Researcher: Which surface of the target, a 5-hydroxyisourate hydrolase from Actinomycetes, does this minibinder cover? Here are the sequences.

Target: MPHLTTHVLDAGSGRPAAGVGVTLRTAAGEVLATGETDADGRTGLGPDVLPRGDLELRFDTGAYHRASGTPTFHPYVVVAFSVTGTGHLHVPLLLSPFAYSTYRGS

Starting binder: GDEDEDEEEDEEEERELRQFLRQFKAEIRDLIREARREKDPKKKRKGRRRAIRIIRLVWKDMAENYNLPEDVARLFERLLREVQ

In silico complex, binder last:
Amino acid sequence: MPHLTTHVLDAGSGRPAAGVGVTLRTAAGEVLATGETDADGRTGLGPDVLPRGDLELRFDTGAYHRASGTPTFHPYVVVAFSVTGTGHLHVPLLLSPFAYSTYRGS
Amino acid sequence: GDEDEDEEEDEEEERELRQFLRQFKAEIRDLIREARREKDPKKKRKGRRRAIRIIRLVWKDMAENYNLPEDVARLFERLLREVQ
């Protein structure tokens, strides 16, 4: 299992968001990995061990919405998070054209 | 980390989850109200089905990736009943 997974959930349609470009980078801007969500809206990213510190996950949500002709306020979404250990991290995105949210559990 | 740090992180994660769920619950109830106000029966059904799909998507993602307390599972069940 990759150290980082994400799941993009399209609240506008109530379906997983497939084909969303995702970029993992350090706070300094170094790109660690790129990927694209699959048919279930999922992807796993990055090296087996992530560097400790603050990372950013960028979701190319503008391109996603443009592909379906959906107007949106958000040209992309960035979720920042801290890596403090070596356990698996899940960073989901609940996406609509004019709002987004993320959540974390144990 | 040591046990004290792990416990503090678990408590913060629990608070963050509960905060998200309060906002999520409010958003779903707004969708239910919108569907109830809709006069076109086809659009009303579409709105209800969308709310159901969102509830199930978020519940599935949480259940697959987190350890959910029983009351969170009951919250999702209640939201599904409210959409009906």

Modeller: It covers neighbouring strands bearing the target's H7, L9, H90 and L94, the loop from A11 to S13, and the tail from Y103 onward, mainly using two helices. All structures and outcomes here are computed predictions, with no binding measurements behind them. Each trial modifies the best design so far, the incumbent.

Researcher: The first trial is E16S+L31Q, in the binder's first helix. E16 grazes the target's R104, and L31 has no stable contact. Does this loosen the hold?

Modeller: No, the predicted hold becomes far firmer, and this is the new incumbent. S16 hydrogen bonds to R104's backbone and the binder's E13 gains a hydrogen bond to the target's S106, while Q31 makes no stable contact here. A short polar side chain may let the helix settle against the tail, though neither change is tested alone.

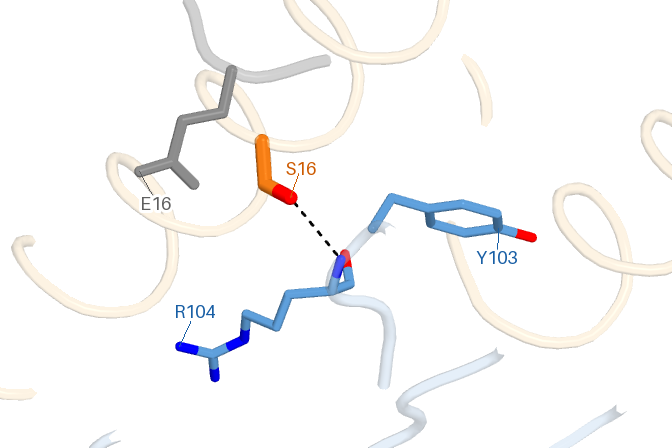
E16S beside the target's Y103 and R104, with the old side chain gray, the new one orange and target residues blue. Here and below, any dashes link polar atoms that lie close in one sampled model; the discussion ignores those that don't recur across predictions.

Researcher: The binder's F20 rests on the target's L94, S101 and Y103. D61, in the second helix, hydrogen bonds to the target's H7, H90 and Y103. What's F20I+D61W likely to do to binding?

Modeller: Likely diminish it, in the prediction. I20 keeps only S101, and W61 lies against the target's H7, L9 and P92 through L94 without those hydrogen bonds. The pose shifts, and the binder loses its polar links to R104 and S106. Added greasy contact apparently cannot cover these losses.

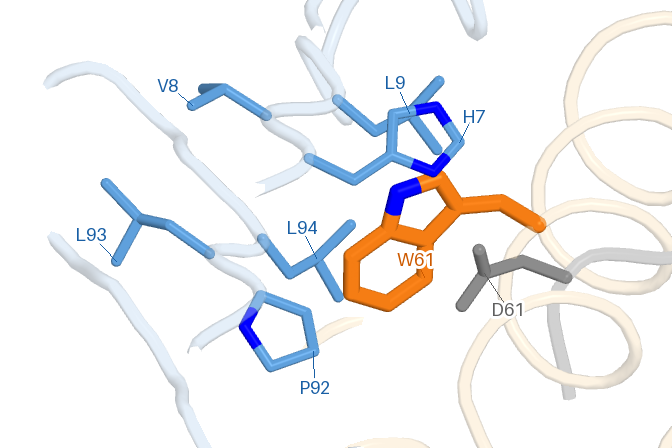
D61W near the target's H7, L9 and P92 through L94, with the old binder laid onto the new pose.

Researcher: The binder's R53, in the second helix, hydrogen bonds to the target's S13 backbone and lies along G14 and the like-charged R15. How would R53Y change the interaction?

Modeller: It is predicted to weaken it greatly, leaving no reliable pose. Tyrosine removes the charge repulsion, but a rigid ring probably cannot reproduce arginine's reach to the backbone.

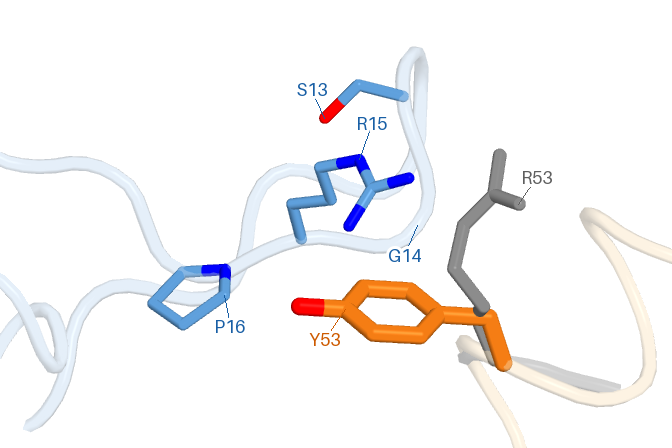
R53Y beside the target's S13 through P16, with the variant laid onto the earlier design's pose.

Researcher: One turn away, the binder's R50 leans on the target's S13. Does R50F reduce the hold?

Modeller: Yes, the predicted hold drops sharply, and no convincing arrangement emerges. My inference is that this small loop, with its exposed backbone, suits a flexible polar neighbour better than an aromatic ring.

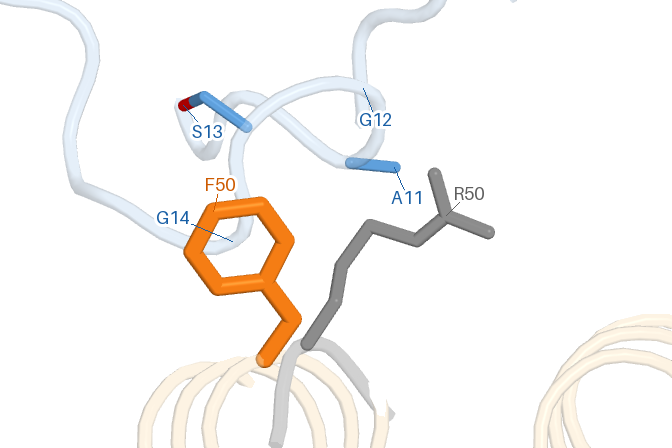
R50F beside the target's A11 through G14.

Researcher: What's S16L+D61H likely to do? The binder's S16 bonds to the target's R104 backbone, and D61 to H7, H90 and Y103.

Modeller: Likely diminish binding greatly, as the prediction finds no trustworthy pose. Leucine has no hydroxyl, and histidine replaces a compact carboxylate with a ring among other rings. Either could be responsible.

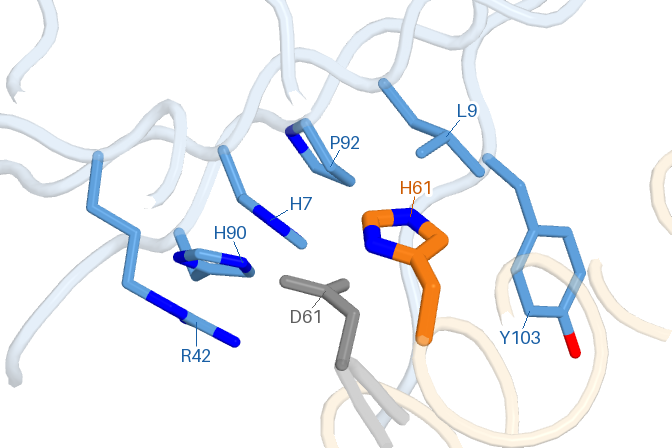
D61H among the target's H7, L9, R42, H90, P92 and Y103.

Researcher: The binder's E9, early in the first helix, brushes the target's T84, G85 and R104, while F20 sits on L94, S101 and Y103. How would E9T+F20I change things?

Modeller: The modelled interaction would be far weaker. T9 has no lasting contact, and I20 touches only Y103. The binder's E12 loses its salt bridge to R104, and its E13 and N65 lose hydrogen bonds to S106. Isoleucine may be too small to span phenylalanine's patch, but the changes cannot be separated.

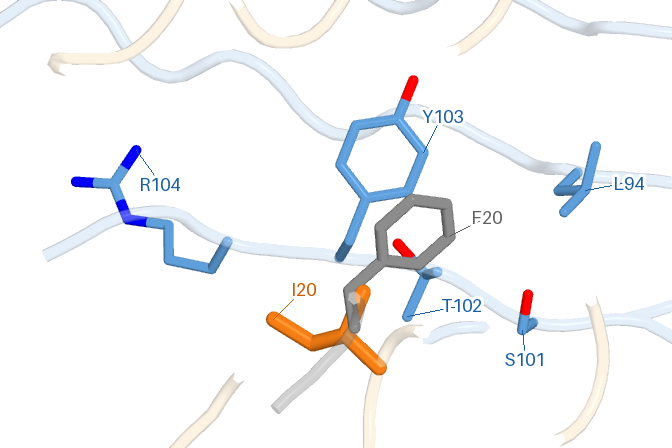
F20I beside the target's L94 and S101 through R104.

Researcher: Does F20Y, at that same patch of the target's L94, S101 and Y103, reduce the hold?

Modeller: Yes, the predicted hold is reduced. Y20 keeps those partners and adds T102, and the binder's D61 gains a salt bridge to the target's R42, so the contacts don't explain the loss. Perhaps partly burying the hydroxyl is costly.

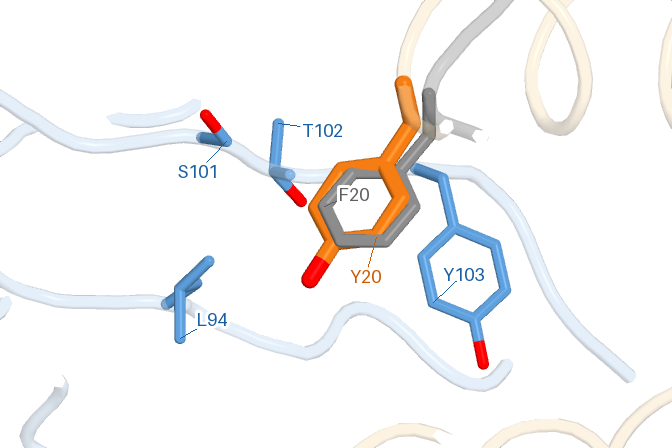
F20Y beside the target's L94, S101, T102 and Y103.

Researcher: In the binder's first helix, E5 has no regular partner and L17 touches the target's Y103. What's E5Q+L17F likely to do?

Modeller: Likely nothing to predicted binding, so the incumbent stays. Q5 hydrogen bonds to the target's T84 backbone, and F17 still meets Y103. A peripheral bond and a larger hydrophobe seem to add little together.

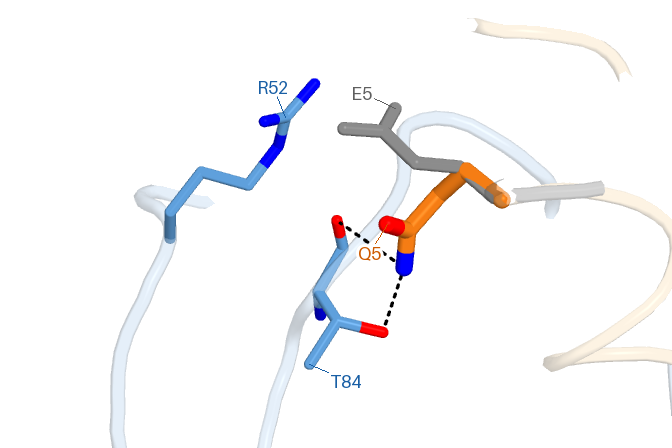
E5Q near the target's R52 and T84.

Researcher: The binder's F24 sits against the target's L94, and R50 against S13. How would F24V+R50K change the interaction?

Modeller: It would weaken it greatly, by prediction. V24 hardly reaches L94, and the binder's N65 loses its backbone bond to S106. K50 keeps S13 and adds a hydrogen bond to G12's backbone. I suspect the lost hydrophobic cover on L94, though lysine may contribute.

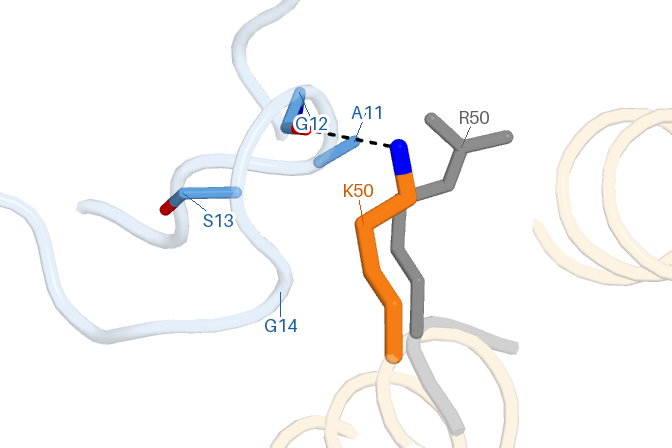
R50K beside the target's A11 through G14.

Researcher: The binder's S16 and R53 hydrogen bond to the target's backbone, at R104 and S13 respectively. Does S16A+R53K loosen the hold?

Modeller: Yes, the computed hold is looser. Both bonds disappear, along with other polar links to R104 and S106. A16 has no stable contact, while K53 touches G14 and remains near the positive R15. Keeping a similar size or charge seems insufficient without the hydrogen bonds.

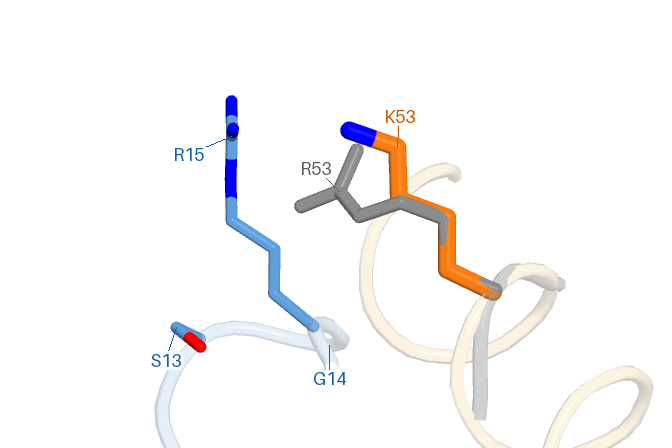
R53K beside the target's S13, G14 and R15.

Researcher: What's E9Y likely to do, given that the binder's E9 only skims the target's T84, G85 and R104?

Modeller: Likely diminish predicted binding. Y9 just grazes S106, and the salt bridge between the binder's E12 and R104 is lost. Glutamate may help by keeping this stretch of helix negative near the arginine, even with little direct contact.

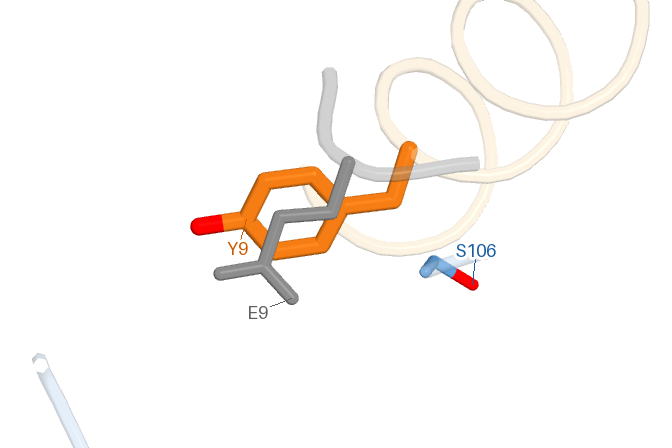
E9Y near the target's S106, with the old binder laid onto the new pose.

Researcher: The binder's E13 lies on the target's R104 and G105 and hydrogen bonds to S106. Its M62 rests on Y103. How would E13K+M62F change the interaction?

Modeller: It would weaken the modelled interaction. K13 still bonds to S106 and F62 still meets Y103, but the binder's D61 no longer presses against H90. A positive charge beside R104 could be unfavorable, or the stiffer ring could disturb its neighbour.

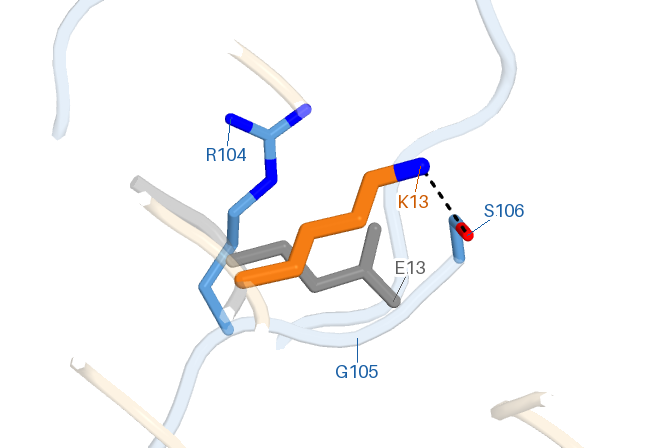
E13K beside the target's R104, G105 and S106.

Researcher: The binder's E64, late in the second helix, forms a salt bridge with the target's R42. Does E64D reduce the hold?

Modeller: Yes, the predicted hold is reduced. D64 keeps the bridge, so the contacts offer no explanation. Aspartate's shorter reach or poorer helix-forming tendency might matter.

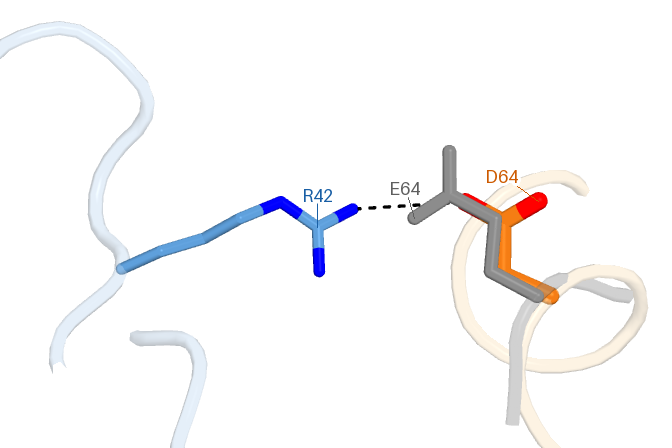
E64D beside the target's R42.

Researcher: The binder's I54, in the second helix, nestles against the target's A11, G14 and L94. What's I54L likely to do?

Modeller: Likely enhance predicted binding, and it becomes the incumbent. L54 keeps A11 and G14 but leaves L94, while the binder's R50 gains contact with G12. Leucine branches farther from the backbone and favors helices, which may seat this helix better against the loop.

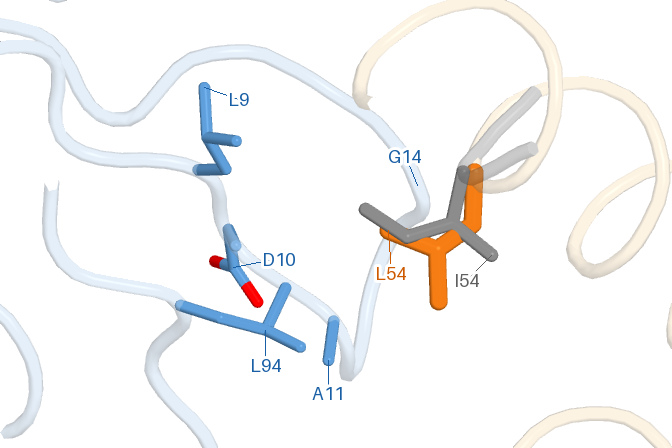
I54L among the target's L9, D10, A11, G14 and L94.

Researcher: The binder's E13 contacts the target's R104 through S106. N65, ending the second helix, hydrogen bonds to H90 and pairs backbones with S106. How would E13V+N65S change the interaction?

Modeller: It likely wouldn't change the predicted strength, and the incumbent stays. V13 still lies on R104 and G105 but cannot bond to S106. S65 touches H90 without the hydrogen bond, keeps the backbone pairing and adds another bond to S106. Gains and losses may cancel.

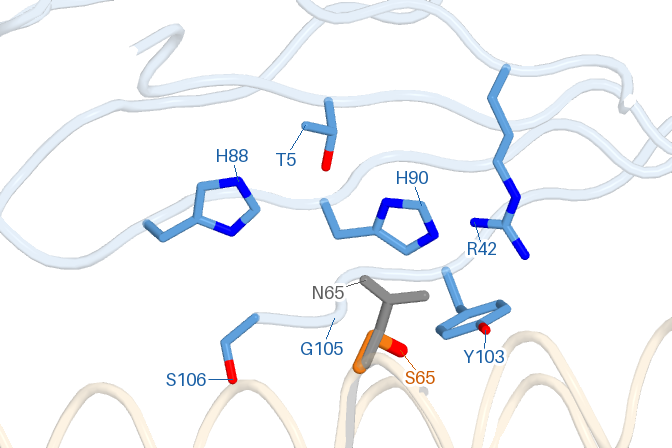
N65S near the target's R42, H88, H90, Y103, G105 and S106.

Researcher: In this incumbent, the binder's E9 brushes the target's R104, and L54 sits on A11 and G14. Does E9Y+L54M reduce the hold?

Modeller: Yes, the predicted hold is greatly reduced. Y9 finds no stable partner. M54 spreads onto L9, D10 and L94 too, yet the binder's N65 loses its backbone bond to S106. E9Y is unfavorable alone, so methionine's share is uncertain, but its wider contact brings no rescue.

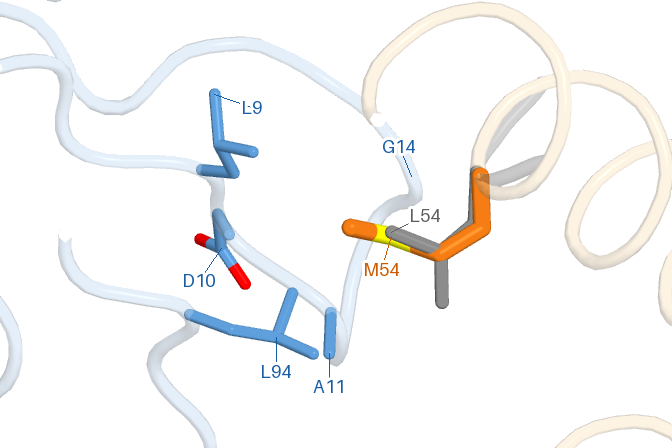
L54M among the target's L9, D10, A11, G14 and L94.

Researcher: The binder's L17 now has no consistent contact, while N65 bonds to the target's H90 and S106. What's L17I+N65S likely to do?

Modeller: Likely enhance it, by prediction, making this the incumbent. I17 rests on the target's Y103, and the binder's M62 gains a backbone hydrogen bond to that tyrosine. S65 retains contact with H90 and the backbone pairing with S106. A snugger fit around Y103 is plausible, though neither change is isolated.

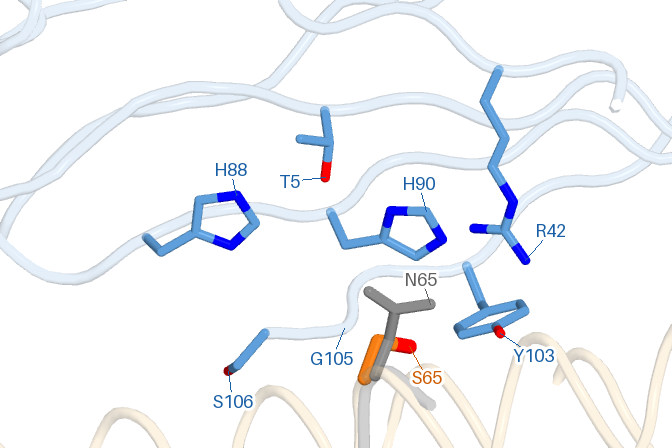
N65S near the target's H88, H90, Y103, G105 and S106.

Researcher: How would D61N change the interaction? The binder's D61 still hydrogen bonds to the target's H7, H90 and Y103.

Modeller: It would weaken it in the prediction. N61 keeps those bonds but packs against L9 instead of H90, and the binder's M62 loses its bond to Y103. Since the shape is so similar, the negative charge probably matters.

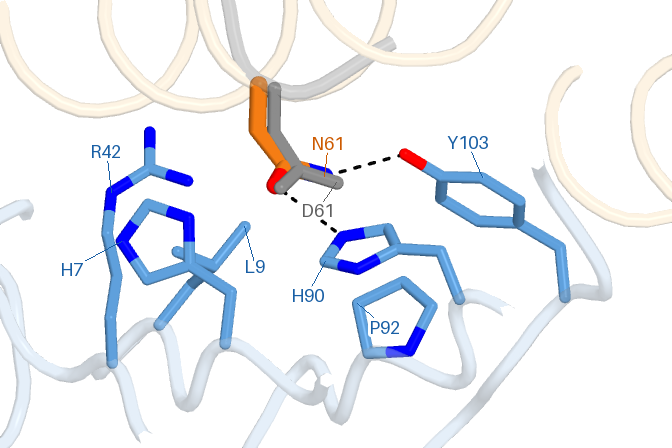
D61N among the target's H7, L9, R42, H90, P92 and Y103.

Researcher: The binder's G1, at its tip, and K60, in the second helix, have no steady partners. Does G1S+K60E reduce the hold?

Modeller: No, the predicted hold is essentially unaffected, and the incumbent stays. Neither new residue engages the target, which probably explains why even a charge reversal makes little difference.

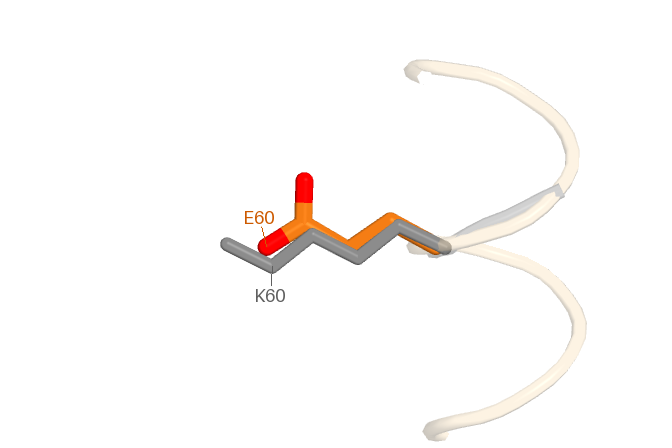
K60E, with no target residue close enough to be drawn.

Researcher: Which design is best overall?

Modeller: The one carrying E16S+L17I+L31Q+I54L+N65S. It is predicted to bind far better than the start, with a confidently modelled interface in which its Q31 now hydrogen bonds to the target's A11 backbone.

Final binder: GDEDEDEEEDEEEERSIRQFLRQFKAEIRDQIREARREKDPKKKRKGRRRAIRLIRLVWKDMAESYNLPEDVARLFERLLREVQ

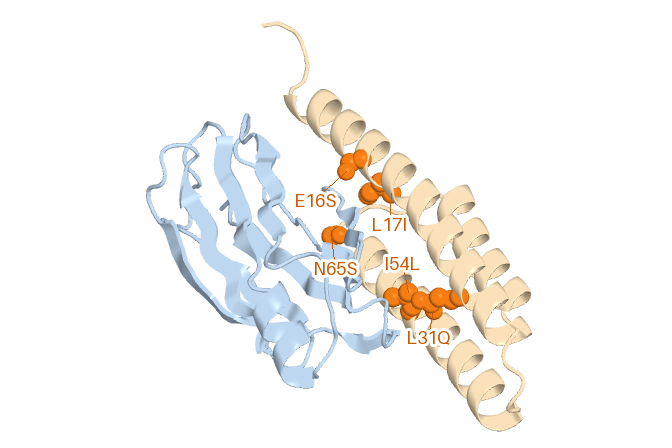
The final complex, with the target pale blue, the binder pale orange and side chains that differ from the start as orange spheres.

Researcher: What does this target want from a binder?

Modeller: The predictions favor hydrophobic cover over the target's L94 and Y103, supplied by the binder's F20, F24, I17 and M62. Along the target's L9 to P16 stretch, they favor leucine at binder position 54, alongside L57 and the long, polar R50 and R53.

They also favor specific polar partners: the binder's D61 for the target's H7, H90 and Y103, and its E64 for R42. The target's tail is held by the acidic E9, E12 and E13 and the small S16 and S65, although the serines' individual contributions are unresolved.

They argue against aromatic rings at binder positions 9, 50 and 53, a hydroxyl on F20, a shorter acid at 64 and a neutral residue at 61. Shrinking either phenylalanine or losing the hydroxyl at 16 also looks risky, though those changes appear only in pairs. Extra contacts alone are a poor guide to predicted binding, especially when the links to the target's R104 and S106 give way.